Editing a nanobody against a PqqD family protein

The target is a PqqD family protein from Bacillota, possibly a single domain of it: MYKLNSNFKVDYVGSQIYLRSNSSINGQAVLLNESSQLIVKLLEIGADINQLAQALAKEYALELQDAKSDILDFVQELMEAGLVEALD

The starting binder is a nanobody of 121 residues: QVQLQESGGGLVQAGGSLRLSCAASGRTFIPSAMGWYRQAPGKERELVATISRTDLIIYADSVRGRFTIARDNAKNTVYLQMNSLNPEDTAVYYCNAKDRDDYTGIITAYWGQGTQVTVSS

Predicted complex (target, then binder):
């Protein structure tokens, strides 16, 4: 189970989506494309790797193994940046 | 051994555009993630953009709306289109590629030598 770190939130500015720090107005922020937005929205409520991979594969008609490989790398990058944490 | 070769840097006036390219060569593989980082003098290296094999993309907020990352998986090449450049974009830009071993889960990161981008006012 993985979840967005409680110090960050998904923020909407027009049609663009950002991860912004809850602890600072000028805190670190990143812009997500549509596919990353789909994944981060699931991470707001919590999801495991299989749930994230299935959602990506279904939405973009990808092979599940390709989607799972990308999800593993994406989640790892977000964890290293402190944006996502592992539960359990 | 994987090698990353950046190109496309240089001197450009503010408001101008550059396109960076980075080709991965060596053993036959498709990196799981590729991206661009930059380092200005006296500052730490910072994220600019990353892209996965299936187009999961992250941009730093500082480049929003101005930079576009893309990759060509057949050529193992990542591109950064840089528009509306300003002097604060002046930095050495580094290509990054990451490969995860599906059996061990170990991620190996590869870095280019960097290409200078200088934006004059």
């Amino acid at each position: 189970m993985y979840k967005l770190n409680s110090n960050f939130k998904v923020d909407y500015v027009g049609s663009q989506i950002y991860l912004r720090s809850n602890s600072s107005i000028n805190g670190q922020a990143v812009l997500l494309n549509e596919s990353s937005q789909l994944i981060v929205k699931l991470l707001e409520i919590g999801a495991d790797i299989n749930q994230l991979a299935q959602a990506l594969a279904k939405e973009y008609a990808l092979e599940l193994q390709d989607a799972k490989s990308d999800i593993l790398d994406f989640v790892q990058e977000l964890m290293e940046a402190g944006l996502v944490e592992a539960l359990d | 051994q994987v090698q990353l070769q950046e190109s496309g840097g240089g001197l450009v006036q503010a408001g101008g555009s550059l396109r960076l390219s980075c080709a991965a060569s060596g053993r036959t593989f498709i990196p799981s993630a590729m991206g661009w980082y930059r380092q200005a003098p006296g500052k730490e290296r910072e994220l600019v953009a990353t892209i996965s094999r299936t187009d999961l993309i992250i941009y730093a907020d500082s480049v929003r709306g101005r930079f576009t990352i893309a990759r060509d998986n057949a050529k193992n090449t990542v591109y950064l289109q840089m528009n509306s450049l300003n002097p604060e974009d002046t930095a050495v830009y580094y290509c990054n590629a990451k490969d995860r071993d599906d059996y061990t889960g170990i991620i190996t990161a590869y870095w280019g030598q960097g290409t200078q981008v200088t934006v004059s006012s």

The site is mostly helical, with a strand alongside. The binder's CDR2 runs beside target Leu31 and Asn33 and reaches toward Phe74, while all three CDRs meet an acidic helix bearing target Asp70, Asp73 and Glu77. Numbering is sequential along each chain, not by an antibody scheme, and every edit is to the binder. All structures and outcomes here are computed, and no affinity is measured.

Q: Binder Ser52 hydrogen-bonds to target Asp70, and binder Leu56 rests against target Ser35, Ser36, Leu56, Asp70 and Phe74. What does S52T/L56E do to the starting design?

A: It is predicted to bind far more weakly, with no reliable pose. Glutamate probably suits a partly hydrophobic pocket beside an aspartate poorly, though the two edits are not separated.

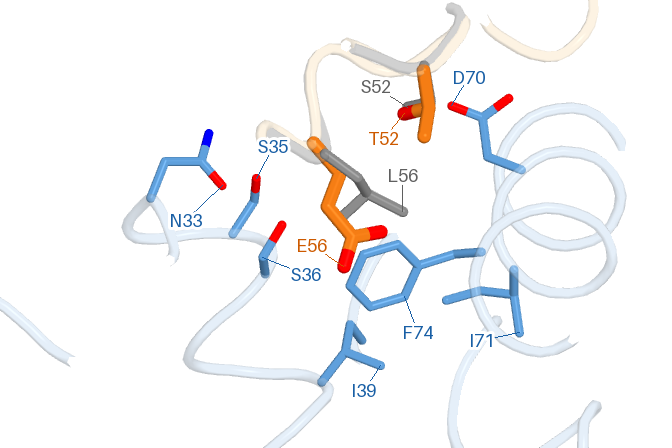
S52T/L56E, laid onto the earlier pose near target Ser35, Asp70 and Phe74, with old side chains gray, new ones orange and target residues blue. Only one of the repeated predictions is pictured each time, with dashes for its possible hydrogen bonds; a bond that most other predictions lack is treated as absent in the text.

Q: Binder Ile57 lies against target Asn33, and its backbone hydrogen-bonds to Asn33 and Ser36. How does I57L fare?

A: It comes out behind the start in the prediction, and its placement is uncertain. Isoleucine's β-branch favors an extended backbone, which may help this stretch pair with the target.

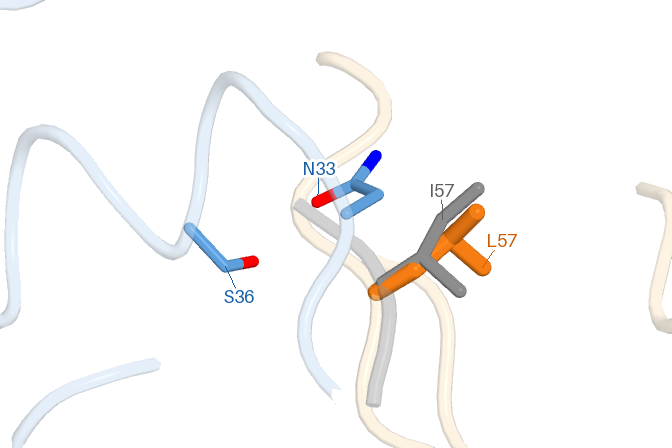
I57L beside target Asn33 and Ser36.

Q: Binder Leu56 sits by target Phe74 and Asp70, while binder Tyr59 touches target Leu31 and pairs with its backbone. What about L56D/Y59T?

A: The pair is far inferior by the score and yields no trustworthy complex. An acid in the pocket is again a plausible cause, but Y59T may contribute.

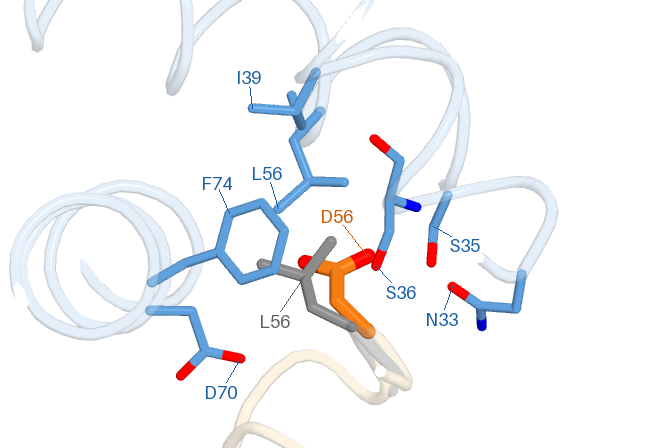
L56D, laid onto the earlier pose among target Ser35, Leu56, Asp70 and Phe74.

Q: The backbone of binder Asp55 hydrogen-bonds to target Asn33 and Ser35, and binder Ile57 also holds Asn33. What follows from D55P/I57W?

A: Predicted binding is much weaker, and the pose is unresolved. Proline restricts the backbone and tryptophan adds bulk, so either could disturb the fit around target Asn33.

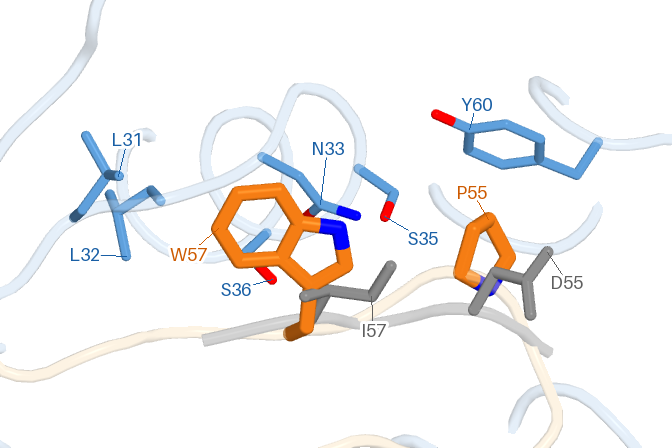
D55P/I57W near target Leu31, Asn33 and Ser35.

Q: Binder Ser32 hydrogen-bonds to target Asp73, and binder Leu56 occupies the pocket by target Phe74. How does S32E/L56A compare?

A: It falls far behind the start in the prediction, without a dependable pose. Glutamate may repel target Asp73, and alanine may leave the pocket underfilled.

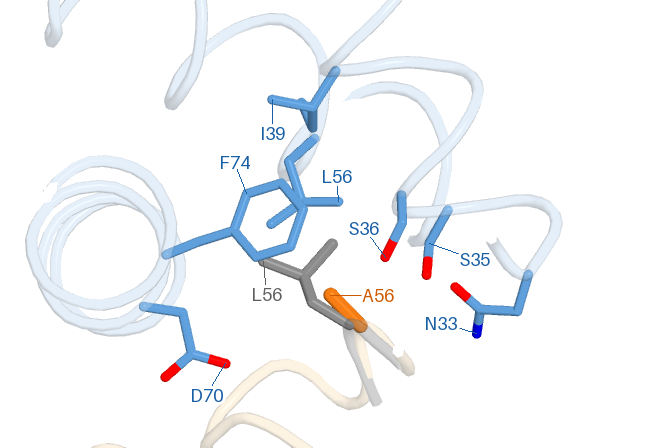
L56A, laid onto the earlier pose near target Ser36, Leu56 and Phe74.

Q: Binder Thr54 touches target Leu62 and hydrogen-bonds to Asp70, and binder Tyr59 lies along target Leu31. What comes of T54H/Y59M?

A: This design is predicted to bind more tightly and becomes the running best. His54 keeps the threonine's contacts and also reaches target Asp66. Met59 keeps the backbone pairing but not the packing, and binder Ile58 now touches target Leu78. Histidine's longer reach toward the acids may help, though neither edit is tested alone.

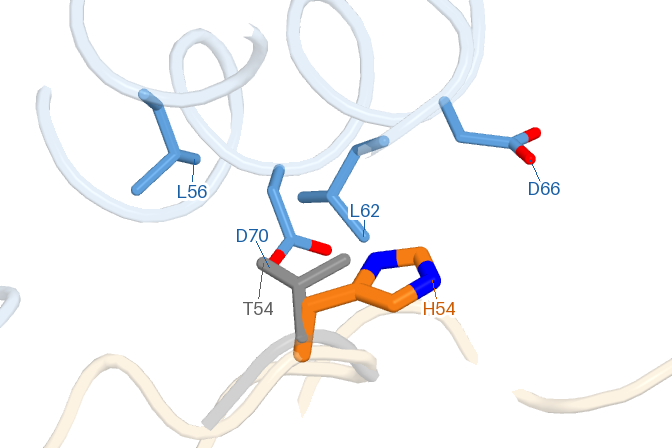
T54H with target Leu62, Asp66 and Asp70.

Q: Binder Asp55 makes backbone bonds to target Asn33 and Ser35, and binder Ile58 nestles among target Val30, Leu32, Phe74 and Leu78. What does D55G/I58K do?

A: The edits are predicted to be very harmful, leaving no convincing pose. Burying lysine's charge in that hydrophobic patch is a likely cost.

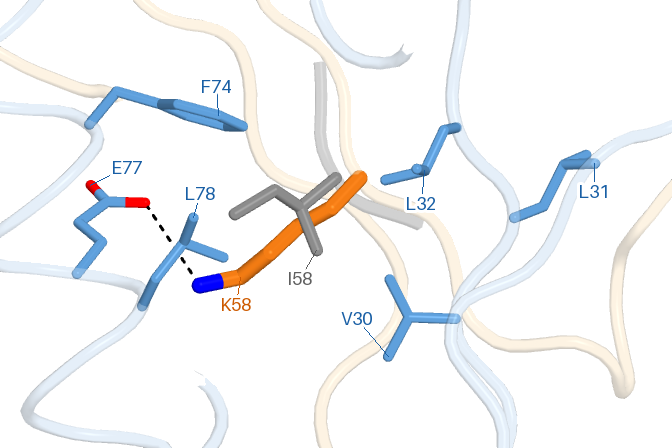
I58K among target Val30, Leu32, Phe74 and Leu78.

Q: In the running best, binder Ser32 only grazes target Asp73. What happens with S32Y?

A: It is inferior by the score. Tyr32 does lie against target Asp73, so added contact is not enough. The ring may be too bulky here.

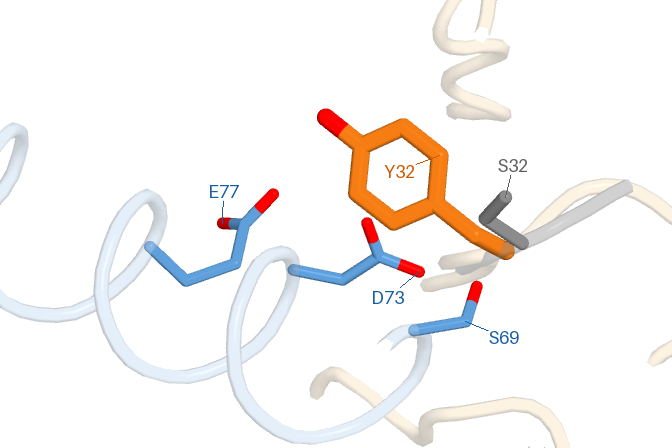
S32Y near target Ser69, Asp73 and Glu77.

Q: Binder Asp55 bonds to target Asn33 and Ser35, and binder Met59 to target Leu31, all through the backbone. How does D55G/M59Y fare?

A: It comes out about level in the prediction, and the running best stays. The backbone bonds survive, Tyr59 regains packing on target Leu31, and binder His54 loses touch with target Leu62. These positions seem to work mainly through their backbones, which also points to I58K as the trouble in D55G/I58K.

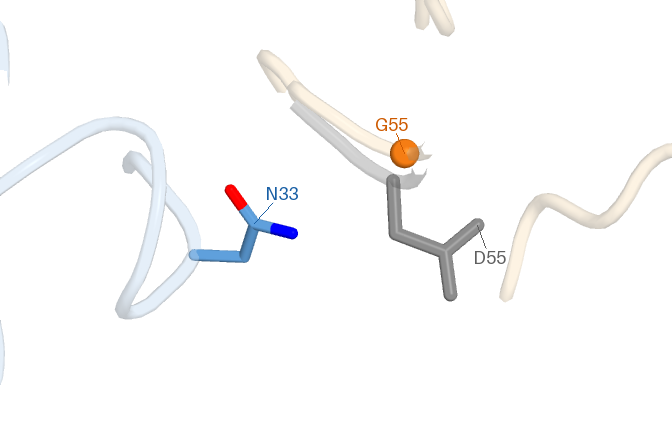
D55G beside target Asn33.

Q: Binder Asp55 holds target Asn33 and Ser35, while binder Arg100 touches target Leu72 and forms a salt bridge with Asp73. What about D55E/R100S?

A: The design is superior by the score and becomes the running best. Glu55 keeps only the bond to target Asn33. Ser100 touches target Ser69 and Leu72 and hydrogen-bonds to Ser69 and Asp73. Binder Ala33 gains a backbone bond to target Asp73, and binder Arg53 a salt bridge to target Asp66, while contacts with target Ser36 and Glu80 go. The smaller serine may let the loops settle closer to the helix, but the credit belongs to the pair.

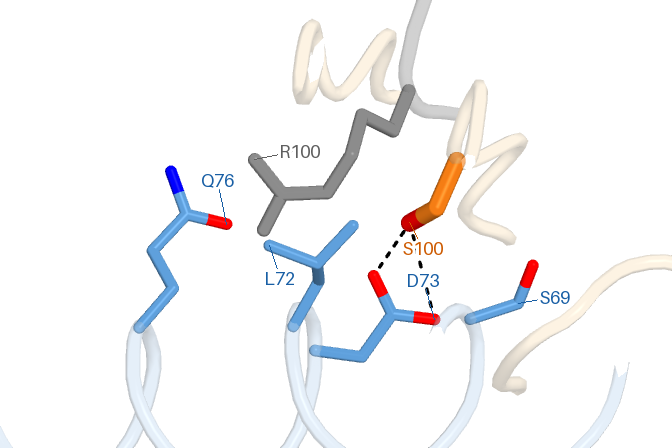
R100S with target Ser69, Leu72 and Asp73.

Q: Binder Ser32 now touches target Ser69 and hydrogen-bonds to Asp73. What does S32R bring?

A: Weaker binding is predicted. Arg32 hydrogen-bonds to target Ser69 and touches Asp73 without forming a salt bridge. Contacts with target Ser35 and Ser36 return, but binder Arg53 loses its bridge and binder Ser100 its packing. A long side chain seems to unsettle its neighbors.

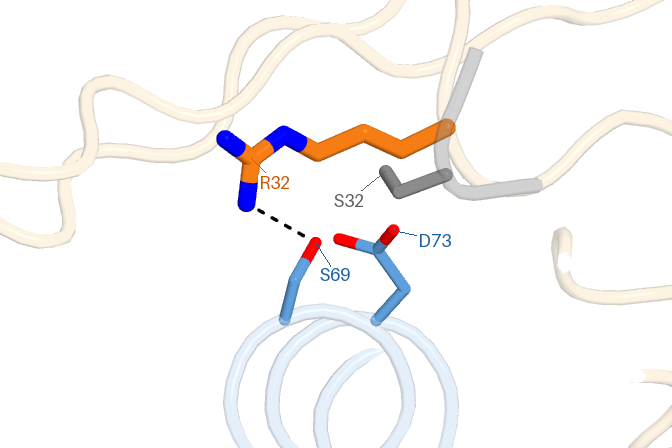
S32R beside target Ser69 and Asp73.

Q: Binder Thr50 brushes target Glu77, and binder Arg53 forms a salt bridge with target Asp66. How does T50V/R53Y compare?

A: It lands far behind in the prediction, with no settled pose. Losing a positive charge and a hydroxyl may both matter on this acidic surface.

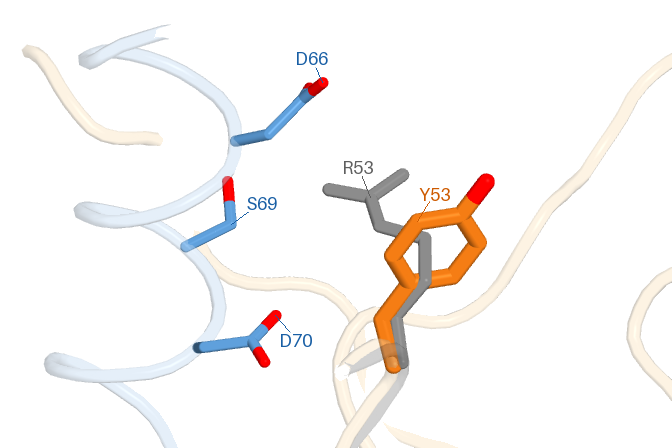
R53Y, laid onto the earlier pose near target Asp66, Ser69 and Asp70.

Q: Binder Ile57 lies against target Asn33 and pairs with its backbone, and binder Gly105 scarcely reaches target Leu72. What follows from I57S/G105F?

A: This pair is predicted to bind much more weakly, and no reliable complex emerges. Serine gives up isoleucine's branch and bulk, while phenylalanine may crowd or reshape CDR3.

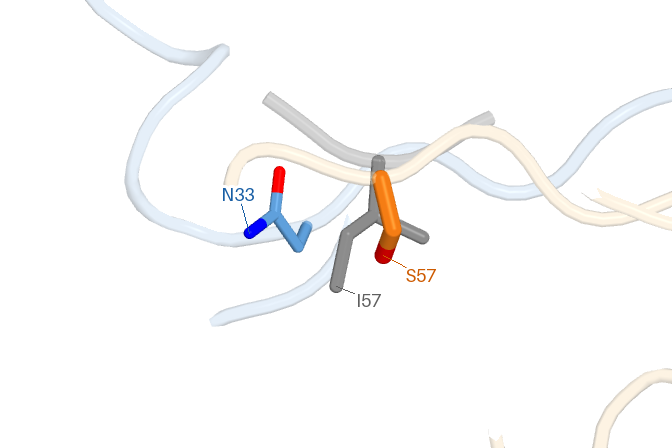
I57S, laid onto the earlier pose beside target Asn33.

Q: Binder Leu56 touches target Ser35, Leu56, Asp70 and Phe74, and binder Ser100 hydrogen-bonds to target Ser69 and Asp73. What does L56F/S100Y do?

A: It is far inferior by the score. Phe56 additionally reaches target Ile39 and Tyr60, but Tyr100 loses the serine's hydrogen bonds and binder Asp102 lets go of target Lys68. Those losses may outweigh the extra packing, or the pocket may be overfilled.

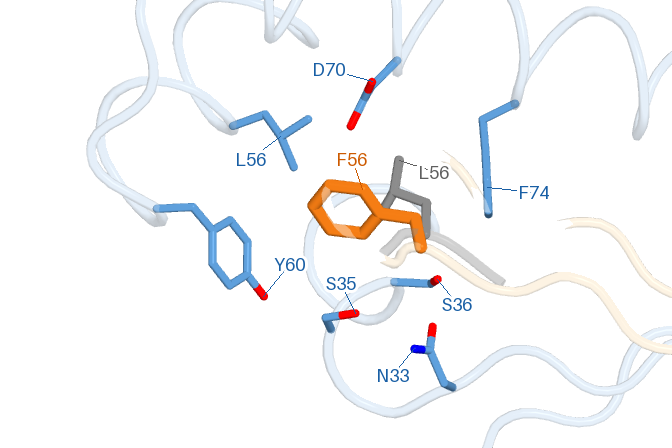
L56F among target Ser35, Leu56, Tyr60 and Phe74.

Q: Binder Ala33 touches target Asp73 and bonds to it through the backbone, while binder Met59 pairs with target Leu31. What about A33V/M59Y?

A: The prediction puts it far behind. Tyr59 adds packing on target Leu31, but Val33 loses the bond to target Asp73, and binder Arg53's salt bridge goes as binder Lys98 gains one to target Glu80. Since Tyr59 is tolerated alongside D55G, valine's extra bulk is the likelier cause.

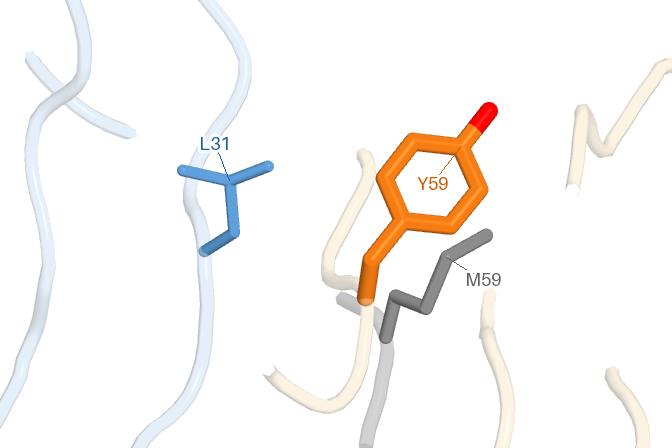
M59Y beside target Leu31.

Q: Binder His54 touches target Leu62 and Asp66 and hydrogen-bonds to Asp70, and binder Gly105 is at the fringe of target Leu72. How does H54K/G105W fare?

A: The edits are predicted to be very harmful, and the pose is in doubt. Lysine may fit less well than histidine despite its charge, or a large ring may again be a poor substitute for Gly105.

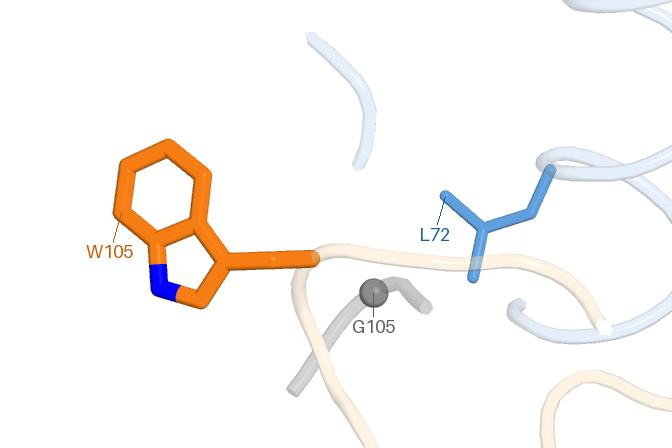
G105W, laid onto the earlier pose near target Leu72.

Q: Binder Met59 pairs with target Leu31, and binder Lys98 touches target Asp73 and forms a salt bridge with Glu77. What comes of M59Y/K98E?

A: Predicted binding is far weaker, with no credible pose. The charge reversal is the likely reason, since it sets an acid against two target acids.

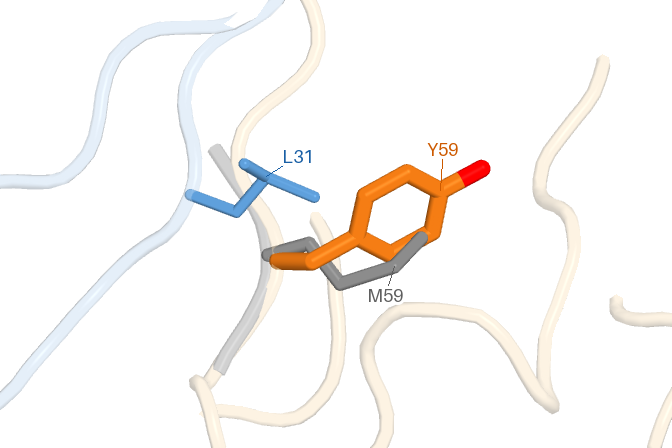
M59Y, laid onto the earlier pose beside target Leu31.

Q: Binder Ser32 touches target Ser69 and hydrogen-bonds to Asp73. What happens with S32T?

A: It is predicted to bind more tightly and becomes the running best. Thr32 makes the same contacts, so they do not explain the gain. Its methyl may steady the hydroxyl without the bulk of tyrosine or arginine.

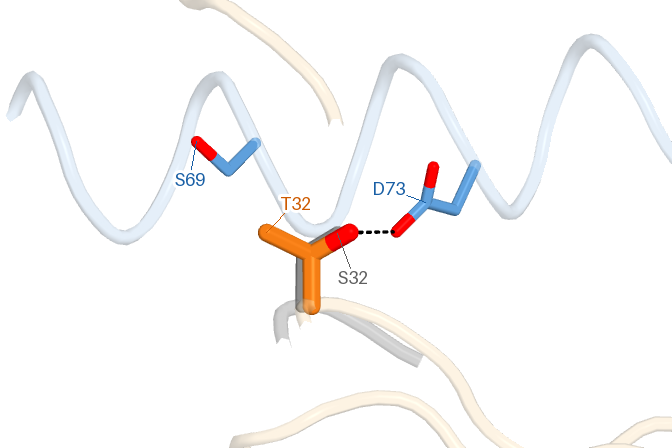
S32T with target Ser69 and Asp73.

The best design overall carries S32T/T54H/D55E/Y59M/R100S. It is far superior to the start by the score, and its interface is modelled with confidence. Its sequence is: QVQLQESGGGLVQAGGSLRLSCAASGRTFIPTAMGWYRQAPGKERELVATISRHELIIMADSVRGRFTIARDNAKNTVYLQMNSLNPEDTAVYYCNAKDSDDYTGIITAYWGQGTQVTVSS

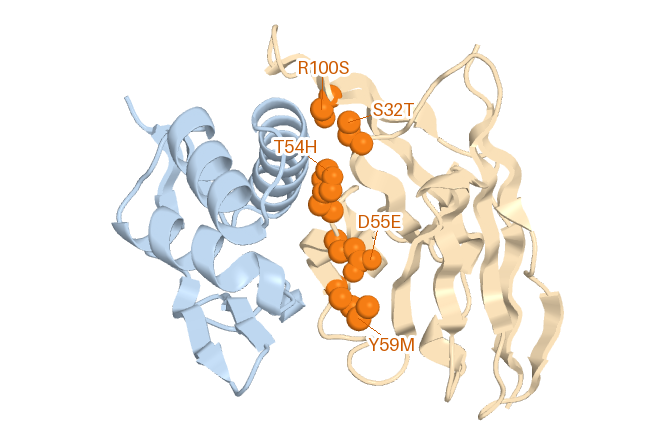
The final complex, with the target pale blue, the binder pale orange and side chains that differ from the start as orange spheres.

The predictions favor a binder whose CDR2 pairs with the target's backbone and presents hydrophobic side chains. Binder Leu56 and Ile58 cover the patch around target Phe74, and Ile57 suits the stretch along target Asn33, where even leucine falls behind. Binder positions 55 and 59 appear more forgiving, provided their backbone bonds survive.

Along the acidic helix, the predictions favor hydrogen-bond donors and well-placed positive charges: binder Ser52 and His54 at target Asp70, Thr32 and Ser100 at target Asp73, Arg53 at target Asp66, and Lys98 at target Glu77. They disfavor large side chains at binder position 32. With less certainty, because those edits come in pairs, they also argue against charges at binder positions 56 and 58, acids facing the helix, and added bulk at binder positions 33, 100 and 105.